Designing a nanobody against a ureidoglycine aminohydrolase cupin domain

Oily side chains gain from being buried, whereas charged ones pay for losing their water. This site, on an (S)-ureidoglycine aminohydrolase cupin domain-containing protein from Gammaproteobacteria, sets the two side by side: a binder meets aromatic and aliphatic groups interspersed with aspartates. Every structure and binding effect described here is computed rather than measured.

Target sequence: MMLKLNTPITLDQLDSWGTVVDLGSTIVEGDANAYGKFTLGTPDQPSSGGYFGVTKSIFRMTYPFSEQATVVKGQVTLTNEDTGEKWTFKEGDSWIVEKGTKVLWQVDTDYFIKHYFSAN

Starting nanobody (VHH): QVQLQESGGGLVQPGGSLRLSCAASGDISKFLAMGWYRQSPGKQRELVATISNKGTTKHVYSVKGRFTISRENAKNAWYLQMNSLKPEDTGVYYCHALDKYFRGSWGQGTQVTVSS

Predicted complex (target, then binder):
Amino acid sequence: MMLKLNTPITLDQLDSWGTVVDLGSTIVEGDANAYGKFTLGTPDQPSSGGYFGVTKSIFRMTYPFSEQATVVKGQVTLTNEDTGEKWTFKEGDSWIVEKGTKVLWQVDTDYFIKHYFSAN
Amino acid sequence: QVQLQESGGGLVQPGGSLRLSCAASGDISKFLAMGWYRQSPGKQRELVATISNKGTTKHVYSVKGRFTISRENAKNAWYLQMNSLKPEDTGVYYCHALDKYFRGSWGQGTQVTVSS
């Protein structure tokens, strides 16, 4: 299978996933409404990919898988809470994060969208 | 964790049709994704089709125009209508669901055999 990933994309093209709490995160600030659409498999599988969207918020998570992600829309500031490393990512920027990493998410814009690939 | 059970498999001639059903033990309106996968002997399980909680469908290229995924929330079930079946469609078909906590569930599988 080969899939062309569409950009630009908006939250109304994604499905509602409730809030980040429903996905296992802890909200620090904001409503943190979550959205998504799978592009390859699902996160319970050895490999998966998808769009993830979220509204302006601050939340904590522990990564349940290793991930490569690229910013599609908006801006996020991520802090690795195990090391203190902190980076701001804007449209076109990418990151890699290992399973088990504790990350503080700060969604800097009214909403944020990434495309990710994950491995278990 | 939800229980899933496939039905509707069997032996069919090339060009024939089958309708697979997946019955869920719980409320499927709460799933983030539902799908059908298949596994031929000696091969890895591969995606066939998915349907999202919003009703958006996706079919892999080899089944586009022949297979259609659909769902019925009231019956806690989703389906795979398989038309114009080919010998290469032979395999065990599994239904899969992802809940809102990103937990996956698989059915036991139903055999589909396409041969003369």

Numbering runs sequentially along each chain, without an antibody numbering scheme. Each round makes one edit to the template, the best binder design so far, and is compared with it.

Round 1. Problem: Binder Tyr101, in CDR3, only grazes target Asp22. Is p.Tyr101Leu a good or bad idea for predicted binding? Solution: A good idea; predicted affinity rises. Leu101 rests against target Leu23, while binder Leu32 gains contact with target Phe38 and binder Lys100 with target Asp22. A flexible aliphatic chain probably reaches this nonpolar spot more easily than a rigid ring. The edit joins the template.

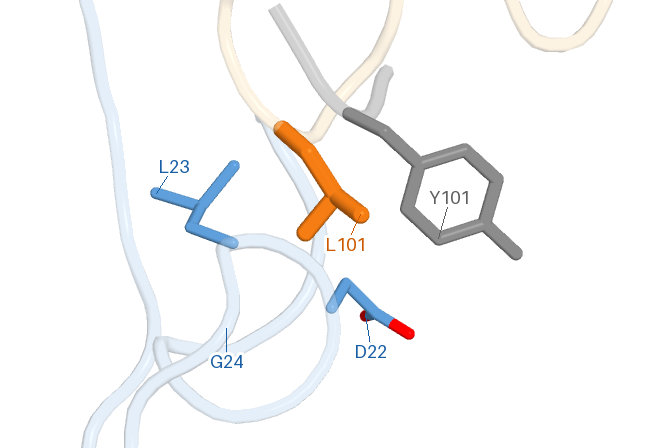
p.Tyr101Leu beside target Asp22, Leu23 and Gly24, with the old side chain gray, the new one orange and target residues blue. The close-ups each come from a single predicted structure, whose polar contacts are dashed; a bond that most other predictions lack is treated as absent in the text.

Round 2. Problem: Binder Phe102, in CDR3, nestles against target Trp17, Leu23 and Pro43. Does p.Phe102Ser help or harm modelled binding? Solution: It harms it greatly. Serine merely brushes target Pro43, Asp44 and Phe65. A small polar group presumably cannot replace the broad hydrophobic surface of the ring.

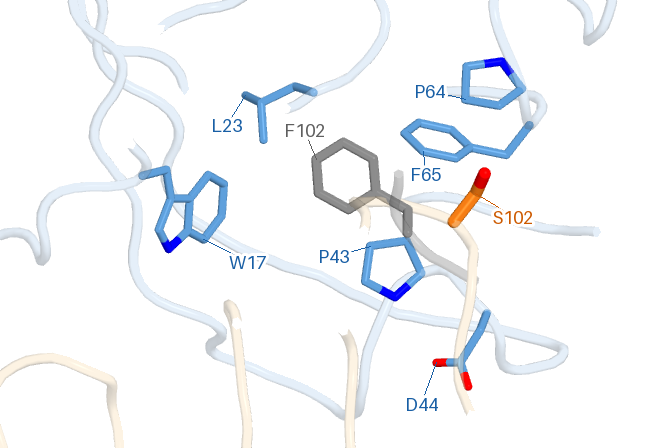
p.Phe102Ser with target Trp17, Leu23, Pro43, Asp44, Pro64 and Phe65.

Round 3. Problem: The template retains Phe102 against target Trp17, Leu23 and Pro43. Is the p.Phe102Val variant predicted to be a weaker or stronger partner? Solution: Much weaker, it appears. No reliable binding arrangement emerges, so there are no new contacts to interpret. Taken with serine, this suggests that the position needs size or aromatic shape as well as hydrophobicity.

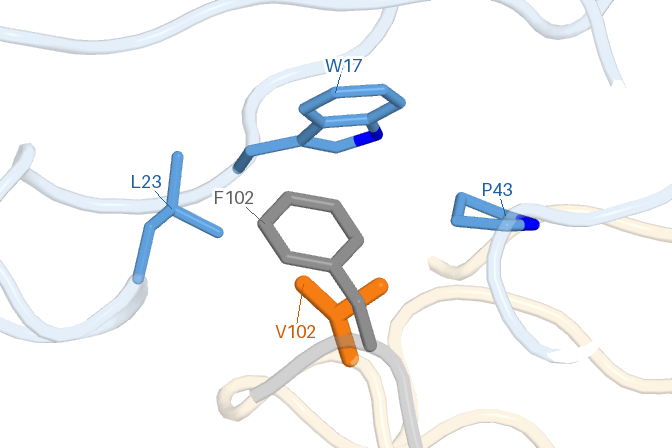
p.Phe102Val with target Trp17, Leu23 and Pro43.

Round 4. Problem: Binder Ser52, in CDR2, hydrogen-bonds to target Asp15. Would p.Ser52Met be worth keeping for predicted binding? Solution: No, computed binding declines sharply. Methionine lies against target Asp15 and Phe38 but cannot supply the hydroxyl's bond, and binder Asn53 loses its own bond to the target Ser16 backbone. The longer chain may crowd this edge and leave the carboxylate without a partner.

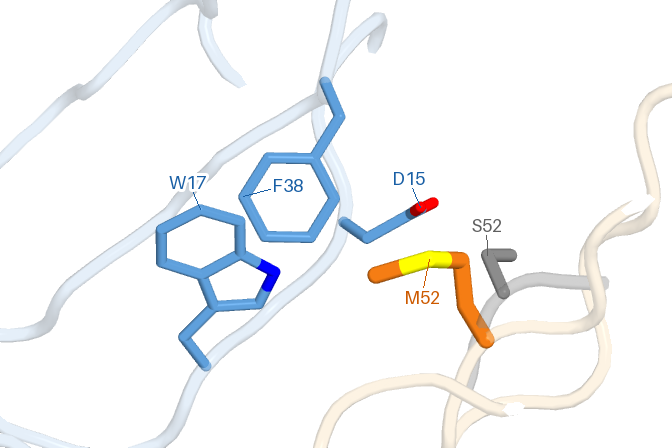
p.Ser52Met with target Asp15, Trp17 and Phe38.

Round 5. Problem: Binder Leu32, in CDR1, touches target Trp17 and Phe38. Which way does predicted affinity move with p.Leu32Phe? Solution: Steeply downward. The variant cannot be placed on the target with confidence. Aromatic rings often pair well, but the space here may suit leucine and be too tight for a ring.

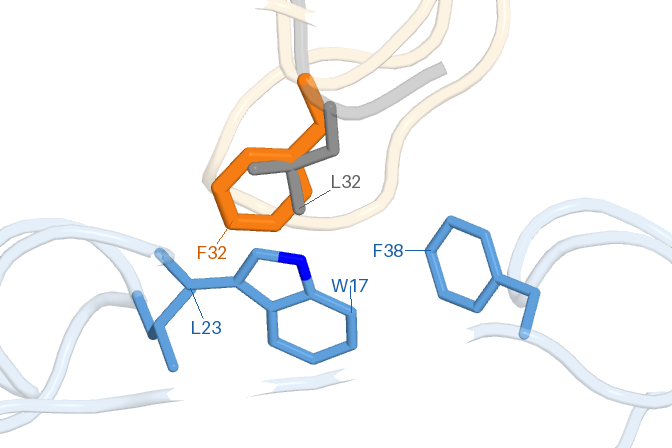
p.Leu32Phe with target Trp17, Leu23 and Phe38.

Round 6. Problem: Leu32 still sits against target Trp17 and Phe38. The claim is that p.Leu32Tyr would impair modelled recognition. True? Solution: True, predicted recognition suffers badly. Tyrosine contacts target Trp17 and hydrogen-bonds to its backbone, and binder Phe102 takes up contact with target Phe38. However, binder Ser52 and Asn53 lose their hydrogen bonds, and binder Lys100 leaves target Asp22. As with phenylalanine, bulk seems to disturb the fit.

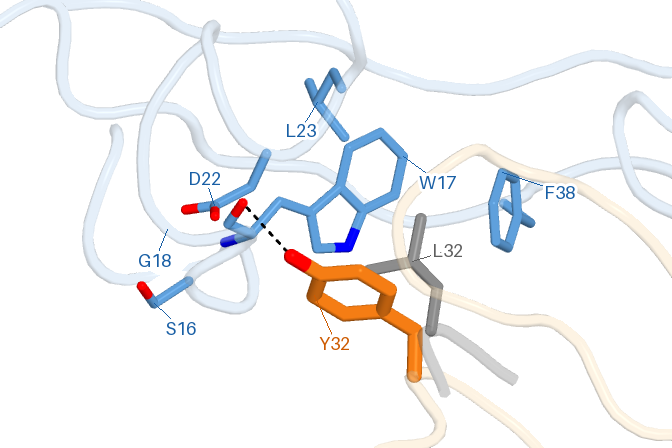
p.Leu32Tyr with target Ser16, Trp17, Gly18, Asp22, Leu23 and Phe38.

Round 7. Problem: Binder Leu98, in CDR3, fits against target Phe38, Thr42, Pro43 and Asp44. Is p.Leu98Tyr a good or bad idea for computed binding? Solution: A bad idea; predicted binding drops far. The model settles on no trustworthy complex. A long, rigid phenol plausibly overfills the space between the target's strand and loop.

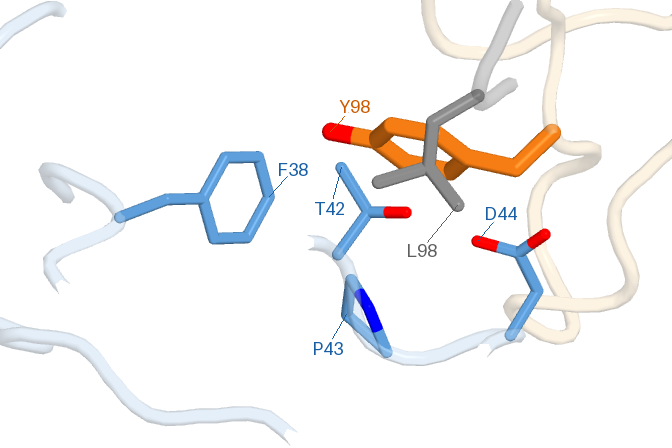
p.Leu98Tyr with target Phe38, Thr42, Pro43 and Asp44.

Round 8. Problem: Binder Asn53, in CDR2, hydrogen-bonds to the backbone of target Ser16. Does p.Asn53Ile help or harm predicted binding? Solution: It helps. Isoleucine gives up that bond and leans on target Asp15. An exposed hydrogen bond competes with water and can be worth little, so added nonpolar contact may outweigh it. The template now carries Leu101 and Ile53.

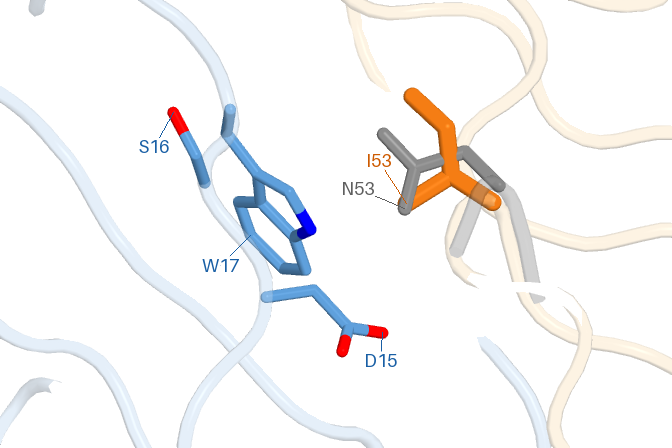
p.Asn53Ile with target Asp15, Ser16 and Trp17.

Round 9. Problem: Binder Leu98 remains against target Phe38, Thr42, Pro43 and Asp44. Does p.Leu98Asp make a weaker or stronger partner in the model? Solution: A far weaker one, it appears, with no dependable binding orientation. Aspartate is near leucine in size, but it would probably bury a charge against hydrophobic groups, close to the like charge of target Asp44.

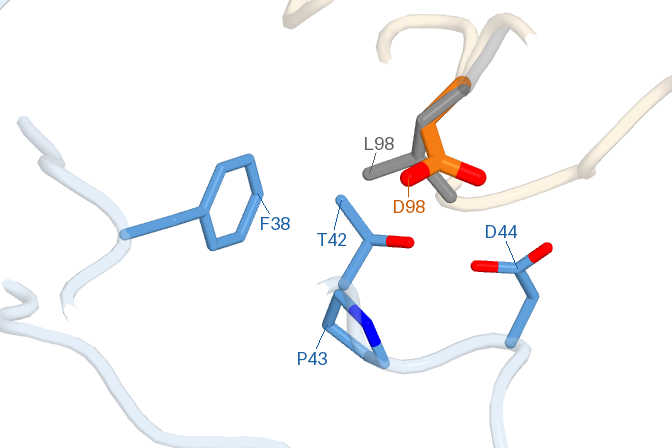
p.Leu98Asp laid onto the earlier design's pose, with target Phe38, Thr42, Pro43 and Asp44.

Round 10. Problem: Binder Leu101 rests on target Leu23. If p.Leu101Arg were adopted, would predicted binding justify keeping it? Solution: Not especially; computed binding hardly changes. Arginine lies along target Leu23 and Gly24. Its aliphatic stem likely does the job of leucine, reaching a surface that tyrosine missed. Leu101 stays.

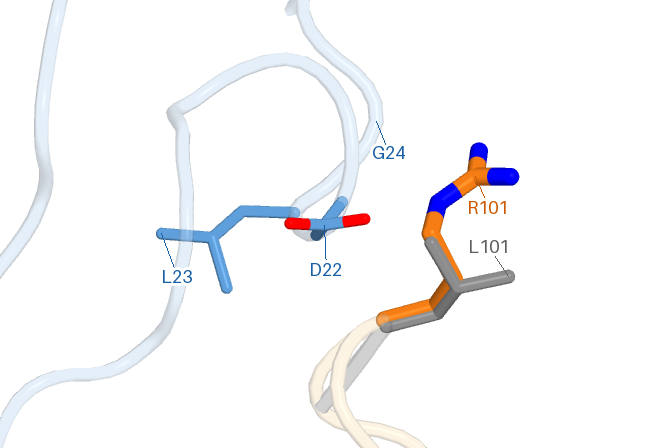
p.Leu101Arg with target Asp22, Leu23 and Gly24.

Round 11. Problem: Binder Lys54, in CDR2, lies against target Asp15. In which direction does p.Lys54Gly move modelled affinity? Solution: Upward. Glycine scarcely meets target Asp15, so the contacts do not explain the gain. The lysine forms no salt bridge despite its charge, and removing it may ease crowding or let the loop turn more comfortably. Gly54 joins Ile53 and Leu101 in the template.

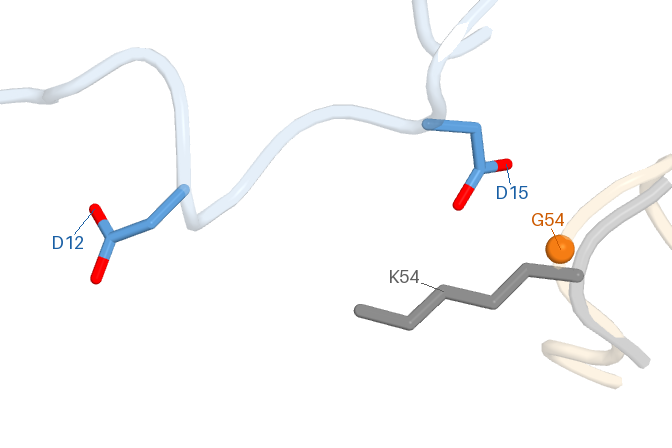
p.Lys54Gly with target Asp12 and Asp15.

Round 12. Problem: Binder Ile53 leans on target Asp15. True or false: p.Ile53Thr would impair predicted recognition? Solution: True, modelled recognition weakens. Threonine still contacts target Asp15, the binder Gly54 backbone gains a hydrogen bond to that residue, and binder Tyr37 adds contact with target Gln45. These contacts do not account for the decline. Since isoleucine outperforms both asparagine and threonine, nonpolar bulk may be what counts.

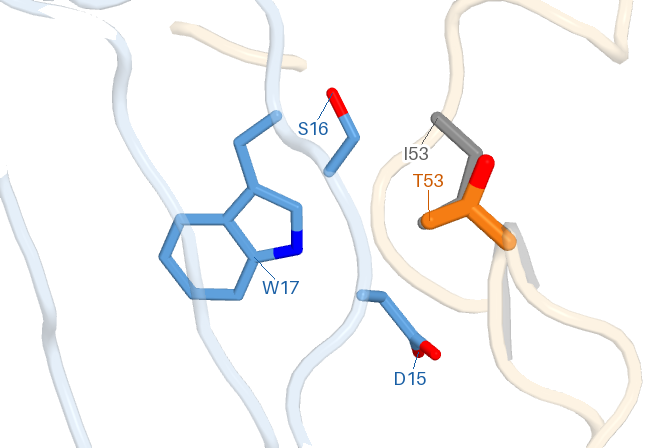
p.Ile53Thr with target Asp15, Ser16 and Trp17.

Round 13. Problem: Binder Gly54 only skims target Asp15. Is p.Gly54Asp a good or bad idea for expected binding? Solution: A bad idea; predicted binding falls sharply. The aspartate forms a salt bridge with target Lys37 but also presses against the like-charged target Asp15. Repulsion probably outweighs the bridge, and because lysine also trails glycine, having a side chain here may itself carry a cost.

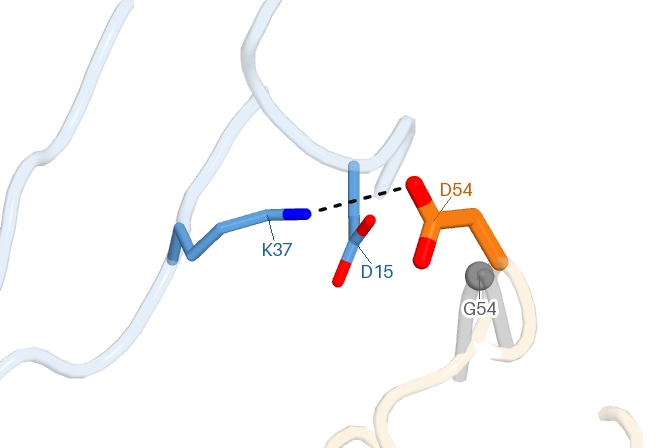
p.Gly54Asp with target Asp15 and Lys37.

Round 14. Problem: Binder Gly104, in CDR3, makes only glancing contact with target Asp44. Does p.Gly104His help or harm computed binding? Solution: It harms it severely. Histidine presses on target Asp44 and the binder shifts. Binder Ala33 moves from target Phe38 to Pro43, binder Tyr37 switches its hydrogen bond from target Gln45 to Asp44, and binder His96 leaves target Thr42. There seems to be no room for a ring in the original arrangement.

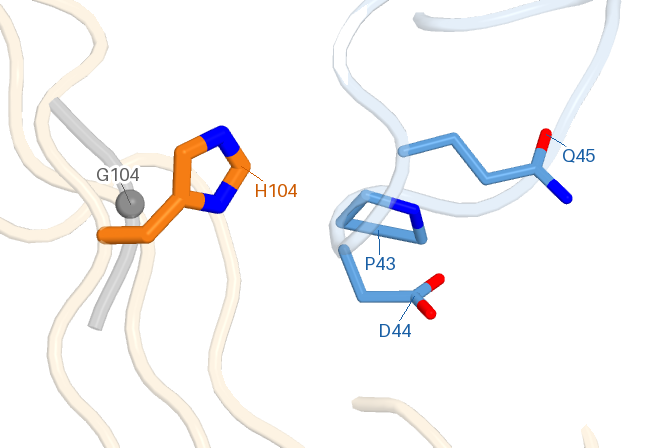
p.Gly104His with target Pro43, Asp44 and Gln45.

Round 15. Problem: The template keeps Gly104 at the fringe of target Asp44. Is the p.Gly104Asp variant expected to be a weaker or stronger partner? Solution: Far weaker, the model suggests. The new carboxylate sits against that of target Asp44. Binder Tyr37 again trades target Gln45 for Asp44, binder Ala33 loses target Phe38, and binder Ser52 loses its bond to target Asp15. Gains by binder His96 and Lys100 do not compensate. Crowding, as with histidine, is probably compounded by repulsion.

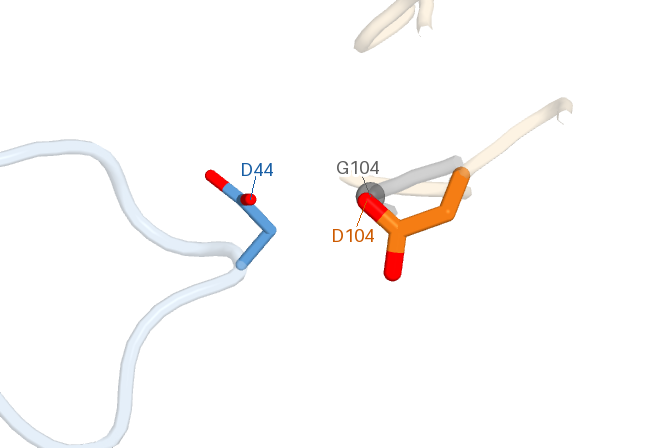
p.Gly104Asp with target Asp44.

Round 16. Problem: Binder Lys100, in CDR3, runs alongside target Asp22 and Leu23. Would p.Lys100Arg be worth keeping for modelled binding? Solution: Not especially; predicted binding holds about level. Arginine keeps contact with target Asp22 and exchanges the Leu23 contact for a hydrogen bond to the target Trp17 backbone. The two long, positive side chains appear to serve about equally, and Lys100 stays.

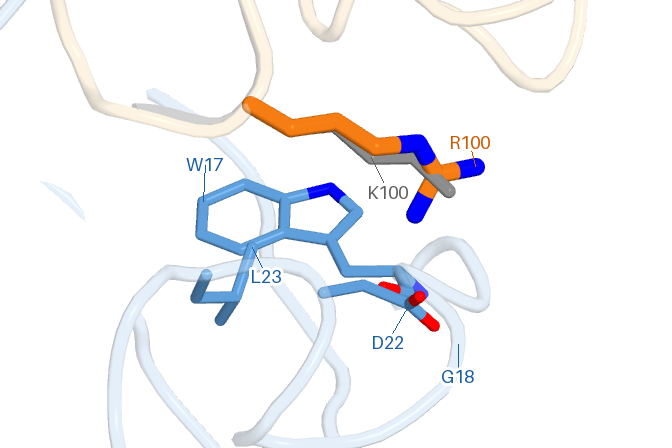
p.Lys100Arg with target Trp17, Gly18, Asp22 and Leu23.

Round 17. Problem: Binder Leu98 adjoins target Phe38, Thr42, Pro43 and Asp44. Which way does computed affinity go with p.Leu98Gly? Solution: Downward. Glycine retains just a trace of contact with target Pro43. Binder Leu32 reaches that proline, and binder Tyr37 bonds to target Thr42 instead of Gln45, but binder His96 loses its hold on target Thr42 and Asp44. The predicted loss is smaller than with tyrosine or aspartate, suggesting that a gap is easier to tolerate than excess bulk or a buried charge.

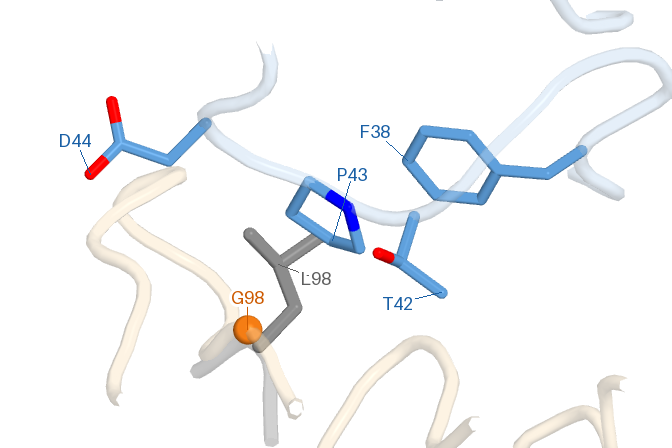
p.Leu98Gly with target Phe38, Thr42, Pro43 and Asp44.

The best design overall is the template from round 11, carrying p.Asn53Ile, p.Lys54Gly and p.Tyr101Leu. It is predicted to bind far better than the starting nanobody, and its interface is modelled with confidence.

Final sequence: QVQLQESGGGLVQPGGSLRLSCAASGDISKFLAMGWYRQSPGKQRELVATISIGGTTKHVYSVKGRFTISRENAKNAWYLQMNSLKPEDTGVYYCHALDKLFRGSWGQGTQVTVSS

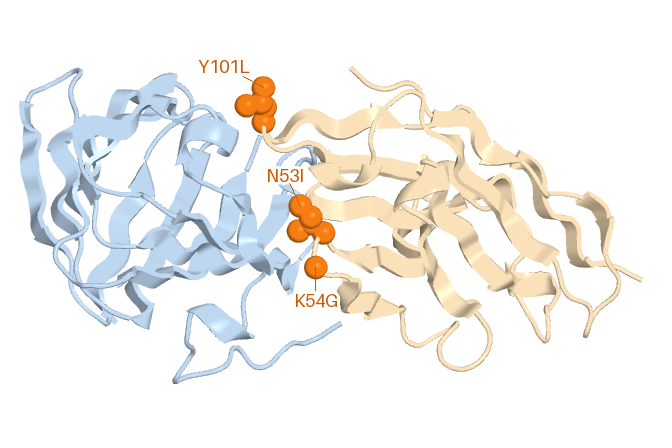
The whole final complex, with the target pale blue, the binder pale orange and side chains that differ from the start as orange spheres.

What does this target want from a binder? The predictions favor a closely fitted hydrophobic center. Binder position 102 supplies a large aromatic ring to target Trp17, Leu23 and Pro43. Positions 32 and 98 do best with leucine, the first against target Trp17 and Phe38, the second between target Phe38 and the loop from Thr42 to Asp44.

Around that center, the predictions favor a small hydrogen-bond donor at binder position 52 for target Asp15, nonpolar isoleucine at 53, and glycine at 54 and 104. There is more freedom near target Asp22 and Leu23, where position 100 accepts lysine or arginine and position 101 accepts leucine or arginine. The final model also has binder Ala33 against target Phe38, and hydrogen bonds from binder Tyr37 to target Gln45, binder His96 to target Asp44, and binder Lys58 to the target Phe38 backbone, though no edit tests these positions directly.

The predictions disfavor rings at binder positions 32, 98 and 104, shrinking 98 or 102, a long nonpolar chain at 52, and aspartate next to target Asp15 or Asp44. In these models, a new hydrogen bond or salt bridge does not make up for a disturbed fit or a nearby like charge.